# Mutating a nanobody against RsbS

The target is RsbS, negative regulator of sigma-B, from Actinomycetes: MVEVGGVLVATLGDELDDAEALAFQHDVAARVVRERVRGVLLDISALEVVDSFISKVIGDTASVVRVLGARVAVVGMRPAVAITLVELGLPLAGVTTALTLDHGMRALTRPGDGAGLPPVGDGAARGPGTP

The starting nanobody, numbered sequentially rather than by an antibody scheme: QVQLVESGGRLVQTGGSLRLSCAASGDIRFISAMGWFRQAPGKEREFVAAIIWSIGSTYYADSVAGRFTISRDNAKNTVALQMNSLKPEDTAIYYCAAVNQSSPFDQTLYWGQGTQVTVSS

Backbone model:
Amino acid sequence: MVEVGGVLVATLGDELDDAEALAFQHDVAARVVRERVRGVLLDISALEVVDSFISKVIGDTASVVRVLGARVAVVGMRPAVAITLVELGLPLAGVTTALTLDHGMRALTRPGDGAGLPPVGDGAARGPGTP
Amino acid sequence: QVQLVESGGRLVQTGGSLRLSCAASGDIRFISAMGWFRQAPGKEREFVAAIIWSIGSTYYADSVAGRFTISRDNAKNTVALQMNSLKPEDTAIYYCAAVNQSSPFDQTLYWGQGTQVTVSS
């Protein structure tokens, strides 16, 4: 995993088992907490095929990132993967996705109007996901 | 559309214990994670603890590890933060947070209004 400009780039490998998925999620969580990263890009470009297990891994990882106070976006989603996710009944509405790493970086690092994370409080408090 | 209400914050002595509670209501069917943050006067809001519904994992900031325990009650949609061995530096407003995930790609983060914890010498 590589950190660039306060954004962690985490690549999800193909053919993960349960233990590898948990290790990936723990590694992401540890980096978010210790390095106070403001955003995570989940790079799924290695996935040619997706099933309900990989879908769960993506969702769980995103929930981990969000509850730790960082933004999250998915990059590198292939069209076949997107179609499969829709066929599994998993709508993609509201997802920040990007075809390239550079576009995903810009989506997570834009001031004031980034990935659409709601503000937490007034100007005296800084919450997770507040630029 | 998720409302979070914290309770349990009060004044407590150093070395004491305190239990915070957070109740979620509204569109709670898809809550995937809940956690606690805190903000001391003049400081940035910082992560304290979280629990992930789907995988059962808990996470703690280094400053509270071993002293604080997060737990959940699925039947009540409530999470609790048990705080032991409290120190003056634990003084803060404690905020509950929840992630509402209707799909692997649709996560909305909600916040409570906070509960004050004060730890005196």

All structures and binding outcomes here are computed, and none has been checked by experiment.

## 1. Ile55Thr + Gln107Leu

One would expect this variant to bind about as tightly as the starting nanobody, which remains the working design. In CDR3, Leu107 keeps glutamine's contact with target Ala62 and adds Ser63, Arg66 and Val95. In CDR2, the smaller Thr55 nearly loses target Leu22. The gain and loss may cancel.

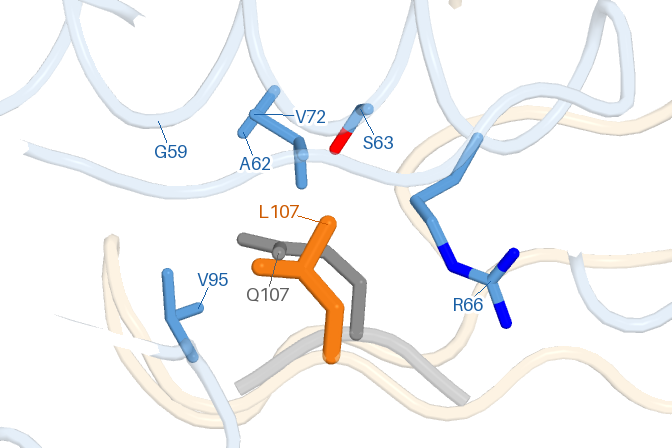
Gln107Leu, with the old side chain in gray, the new in orange and target residues including Ala62, Ser63, Arg66 and Val95 in blue. These views use one predicted model apiece and draw its polar contacts as dashes; the discussion ignores those that don't recur across predictions.

## 2. Asp106Pro + Gln107Leu

By the model's reckoning, this variant is a weaker binder than the working design. Pro106 gives up aspartate's faint contact with target Ala93, while Leu107 rests on target Ala62 and Ser63. The nanobody shifts, and its Phe105 loses target Ile58 and Leu85. Proline may bend the backbone enough to unseat its aromatic neighbor.

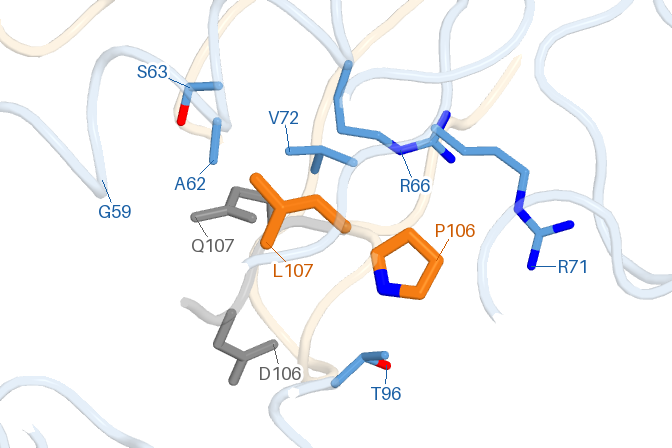
Asp106Pro + Gln107Leu, with target Ala62, Ser63 and Arg66.

## 3. Ala33Met + Ser57Asn

This pair is worth a look, because it is predicted to impair binding severely. No reliable complex emerges, so only the old contacts offer clues. Binder Ala33 sits against target Val67, where methionine may not fit. Binder Ser57 only grazes target His26, making it the less obvious suspect.

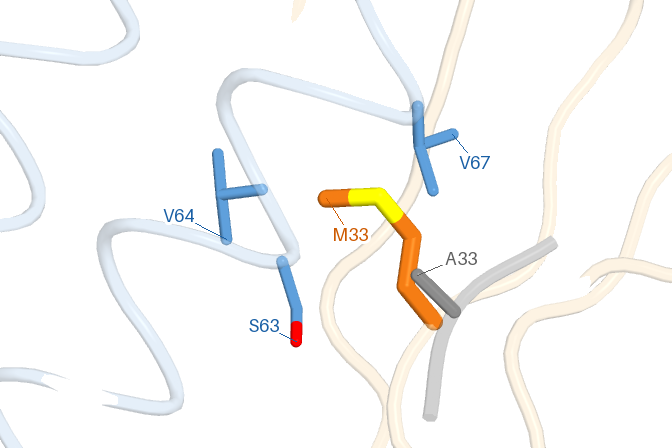
Ala33Met, with target Ser63, Val64 and Val67.

## 4. Val99Phe + Phe105Ile

Expect far weaker binding than the working design here, with no convincing placement on the target. Binder Val99 normally lies against target Arg66 and Val67, while binder Phe105 nestles among target Ile58, Val74, Leu85, Leu92 and Val95. A ring at 99 could crowd the helix, and isoleucine at 105 could underfill that hydrophobic pocket.

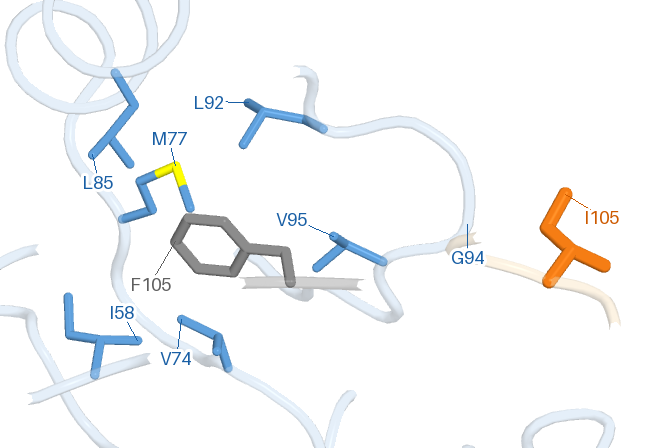
Phe105Ile overlaid on the earlier pose, with target Ile58, Leu85, Leu92 and Val95.

## 5. Ile52Thr + Gln107Leu

The model rates this variant a weaker binder than the working design. Thr52 trades isoleucine's nonpolar contact with target Val64 for one with Asp60. Leu107 touches target Ala62 and Arg66, with a backbone hydrogen bond to the latter. As in variant 2, the nanobody moves and its Phe105 loses target Ile58 and Leu85, which may explain the decline.

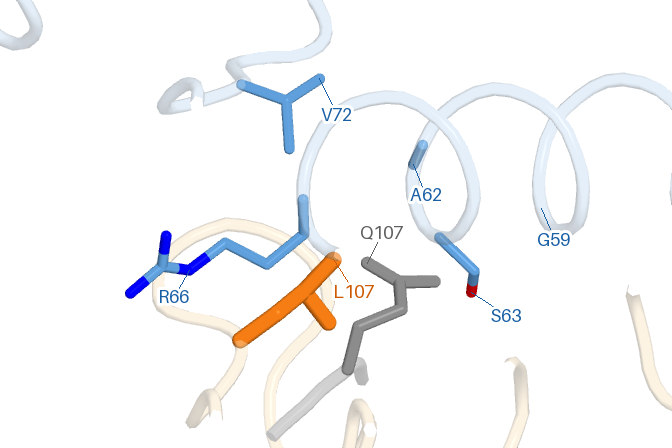
Gln107Leu, with target Ala62, Ser63 and Arg66.

## 6. Pro104Ser + Leu109Phe

What makes this pair interesting is that predicted binding hardly moves. Binder Leu109 only brushes target Arg66, whereas Phe109 lies against Arg66, Val67 and Pro118 and pairs its backbone with target Ala125. However, Ser104 surrenders most of proline's packing against target Ser55 and Leu90, possibly offsetting the gain. Neither mutation is kept.

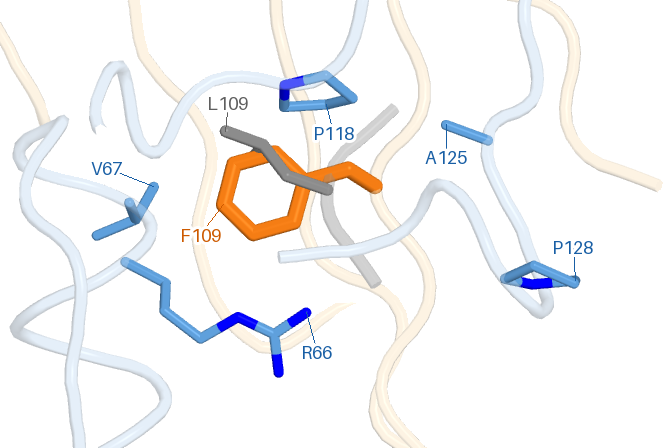
Leu109Phe, with target Arg66, Val67, Pro118 and Ala125.

## 7. Ser32Tyr + Ser57Thr

One would expect this variant to bind more tightly, and it becomes the working design. In CDR1, serine's hydrogen bond to target Ser63 gives way to a ring lying across target Asp60, Ser63 and Val64. Binder Gln101 gains a hydrogen bond to target Asp60, and binder Gln107 one to the target's Gly59 backbone, although binder Ile52 loses its packing on Val64. Thr57, like serine, only skims target His26. Broader coverage of the helix by tyrosine is the likelier cause, but neither mutation is tested alone.

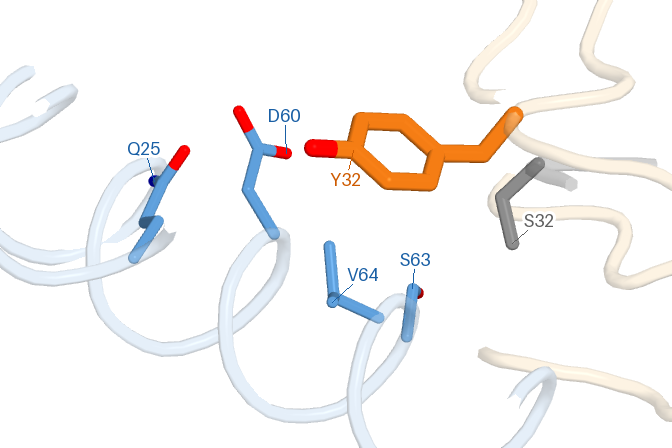
Ser32Tyr, with target Asp60, Ser63 and Val64.

## 8. Tyr32Val + Gln107Met

By the model's reckoning, this is a much weaker binder than the working design. Val32 scarcely reaches target Ser63, and binder Gln101 loses its bond to target Asp60. Met107 swaps the hydrogen bond to target Gly59 for packing against Ala62, Ser63, Arg66 and Gly94. That added surface apparently cannot replace the ring and the polar contacts.

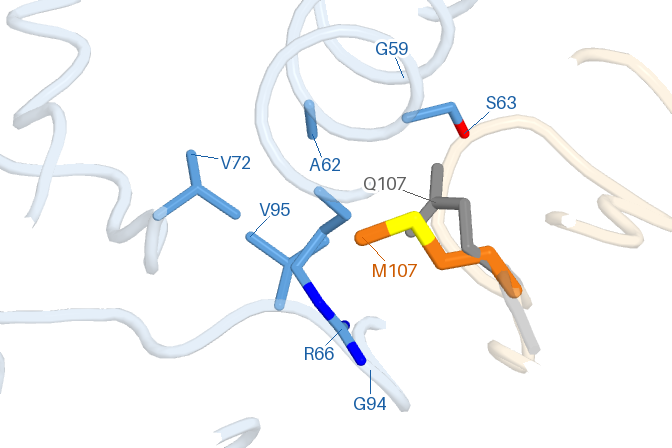
Gln107Met, with target Ala62, Ser63, Arg66 and Gly94.

## 9. Gln101Arg + Gln107Leu

This pair deserves a look, because it leaves predicted binding about where it is. Arg101 replaces hydrogen bonds to target Asp60 and Ser63 with a salt bridge to Asp60 and contact with Gly59. Leu107 exchanges its predecessor's hydrogen bond for the packing seen in variant 1. The trade looks even overall, and the working design keeps both glutamines.

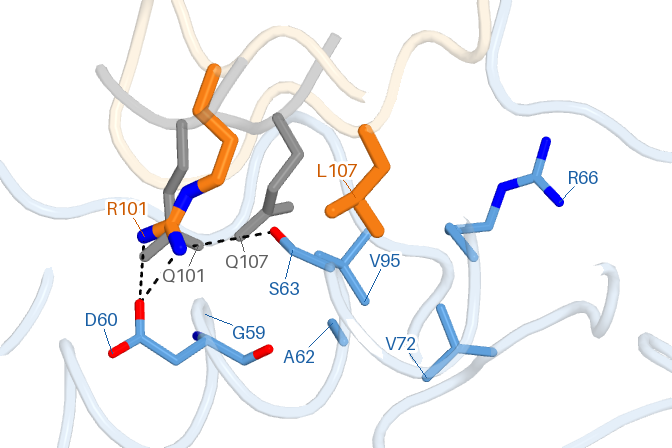
Gln101Arg + Gln107Leu, with target Gly59, Asp60, Ser63 and Arg66.

## 10. Pro104Arg + Leu109Glu

Much weaker binding is expected from this variant, which yields no dependable complex. In the working design, Pro104 rests on target Lys56 and Leu90, so arginine would bring positive charge near a lysine while loosening the loop. Glu109 might seem a good partner for nearby target Arg66, but it does not rescue the pair.

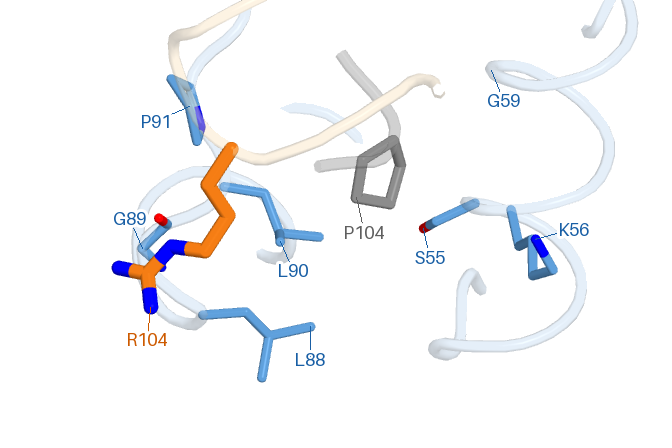
Pro104Arg overlaid on the earlier pose, with target Ser55, Lys56 and Leu90.

## 11. Gly35Trp + Ala50Val

The model makes this a far weaker binder and cannot place it with confidence. Binder Ala50 presses on target Val67, which binder Gly35 also just touches. These small residues probably leave room for the valine, and enlarging both could hold the target helix away.

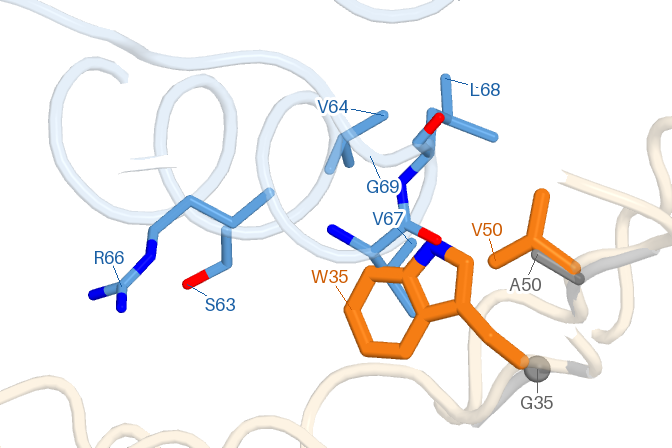
Gly35Trp + Ala50Val overlaid on the earlier pose, with target Val64, Val67 and Leu68.

## 12. Tyr32Trp + Ala33Val

This pair is instructive, because predicted binding falls sharply, leaving no trustworthy pose. Tryptophan may be too wide for tyrosine's place over target Asp60, Ser63 and Val64, or branched Val33 may crowd target Val67. Crowding would also fit variant 3, though neither variant isolates position 33.

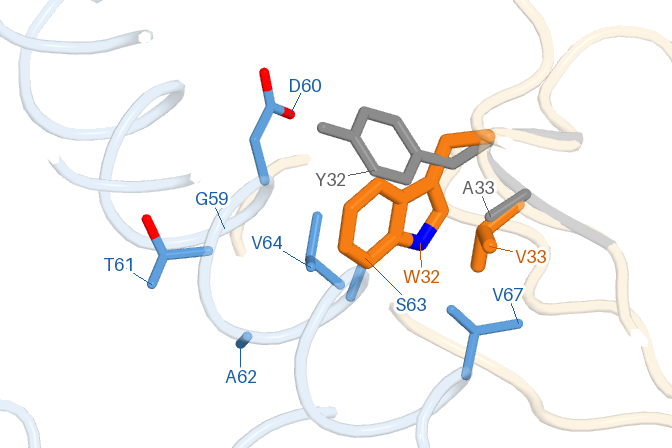
Tyr32Trp + Ala33Val overlaid on the earlier pose, with target Asp60, Ser63, Val64 and Val67.

## 13. Gln101Tyr + Asp106Met

One would expect this variant to bind more weakly than the working design. Tyr101 still hydrogen-bonds to target Asp60 but no longer to Ser63, and Met106 picks up target Pro91. Losses elsewhere may outweigh that: binder Phe105 drops its backbone bond to target Gly94, and binder Phe47 and Tyr59 lose packing against target Val33 and His26, respectively.

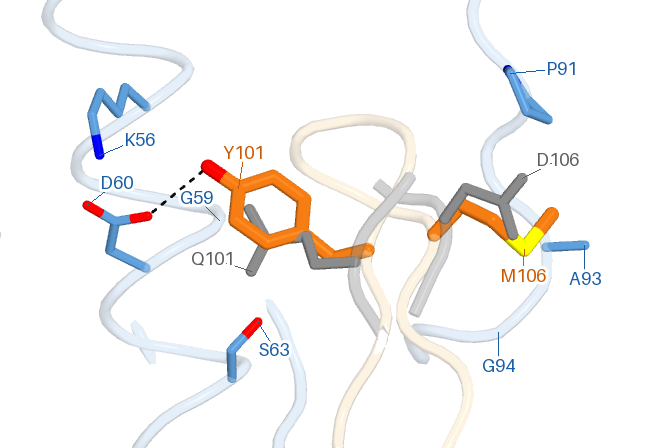
Gln101Tyr + Asp106Met, with target Asp60, Ser63, Pro91 and Gly94.

## 14. Tyr32Pro + Ser103Gly

As modelled, this variant is a weaker binder than the working design. Pro32 retains only a glancing contact with target Ser63, and Gly103 loses serine's light touch on target Pro91. The nanobody repositions, separating its Ala50 from target Val67 and breaking its Gln101 bond to target Asp60. As in variant 8, losing the aromatic ring is a plausible cause.

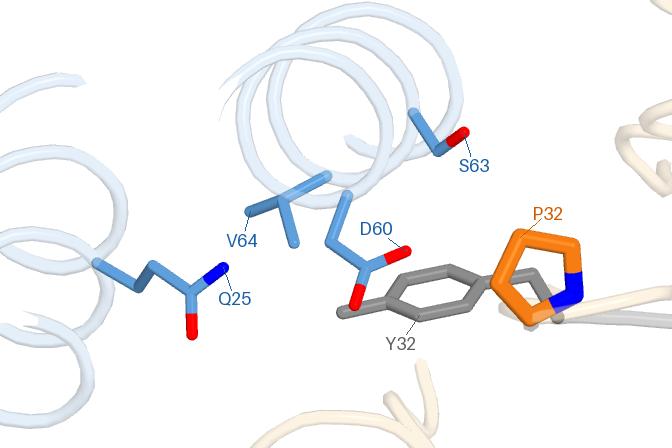
Tyr32Pro, with target Asp60, Ser63 and Val64.

## 15. Thr57Ser + Phe105Lys

This pair merits attention, because computed binding drops steeply, with no credible complex. Thr57Ser merely restores the starting residue at a marginal contact. Suspicion falls on Lys105, which would put a charge where phenylalanine lies among target Ile58, Leu92 and Val95. Burying an unpaired charge is usually costly.

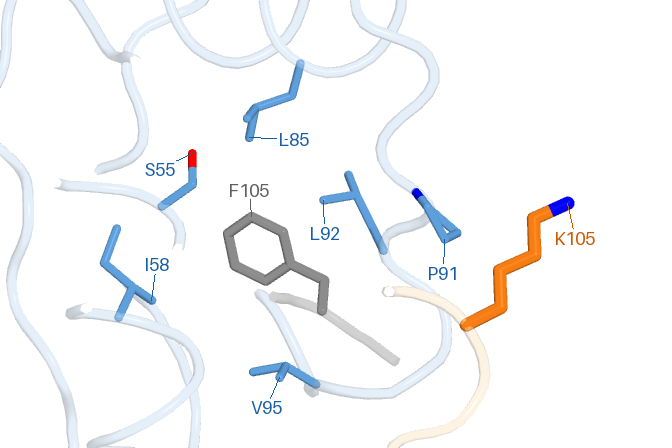
Phe105Lys overlaid on the earlier pose, with target Ile58, Leu85, Leu92 and Val95.

## 16. Tyr32Phe + Ser102Pro

Tighter binding is expected from this variant, and both mutations join the working design. Phe32 covers target Asp60, Ser63 and Val64 just as tyrosine does, suggesting that the hydroxyl is dispensable. Binder Gln107 gains a hydrogen bond to target Ser63. Pro102, like serine, makes no lasting target contact, but it may stiffen CDR3 in a useful shape. The contacts do not settle which mutation helps.

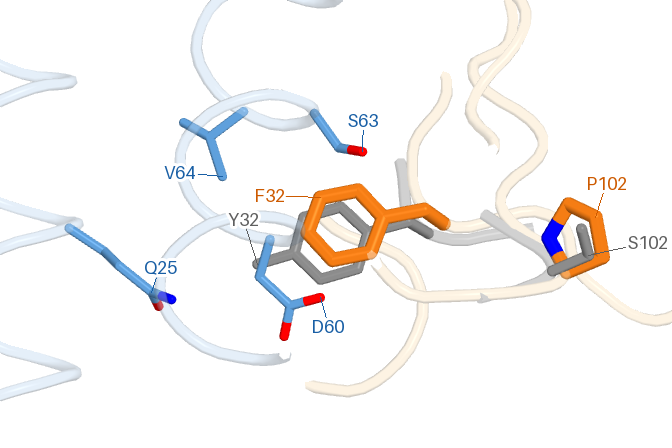
Tyr32Phe + Ser102Pro, with target Asp60, Ser63 and Val64.

## 17. Met34Leu + Ile52Asp

By the model's reckoning, this variant binds more weakly than the working design. Leu34, like methionine, hardly meets target Val67. Asp52 loses isoleucine's light contacts with target Val64 and Val67, and binder Tyr59 loses its hydrogen bond to target His26. Together with variant 5, this suggests that polar side chains suit position 52 poorly.

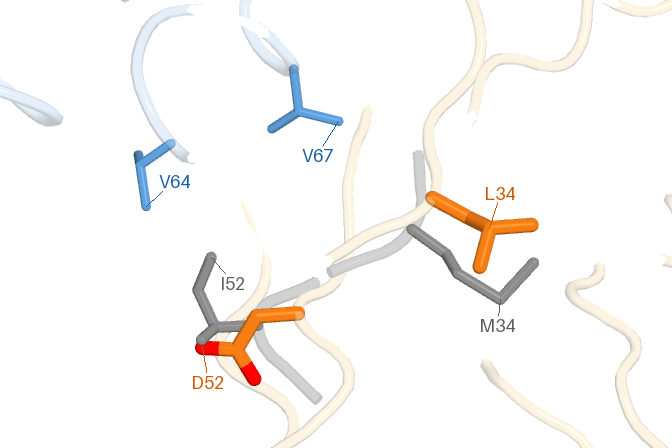
Met34Leu + Ile52Asp, with target Val64 and Val67.

## What RsbS wants from a binder

The best design overall is variant 16: QVQLVESGGRLVQTGGSLRLSCAASGDIRFIFAMGWFRQAPGKEREFVAAIIWSIGTTYYADSVAGRFTISRDNAKNTVALQMNSLKPEDTAIYYCAAVNQPSPFDQTLYWGQGTQVTVSS

It carries Ser32Phe + Ser57Thr + Ser102Pro and is predicted to bind far better than the start, with a confidently modelled interface.

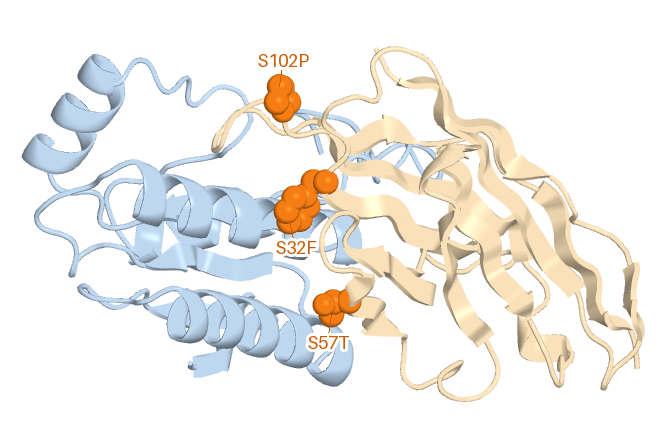
The final complex, with the target in pale blue, the binder in pale orange and side chains that differ from the start as orange spheres.

Because the mutations come in pairs, preferences at single positions are inferences. The predictions favor phenylalanine or tyrosine at binder position 32, covering target Asp60, Ser63 and Val64. They also favor binder Phe105 in the hydrophobic pocket around target Ile58, Leu85, Leu92 and Val95, supported by a loop containing Pro102 and Pro104.

Binder Gln101 and Gln107 supply hydrogen bonds along the target helix, although arginine and leucine together do about as well. Around target Val67, the predictions favor keeping binder positions 33, 35 and 50 small and position 52 nonpolar. Binder Phe37, Phe47 and Tyr59 surround target Leu68, but no alternatives are tested there.

The predictions argue against extra bulk near target Val67, positive charge at binder positions 104 or 105, proline at 106, and changes that pull Phe105 from its pocket.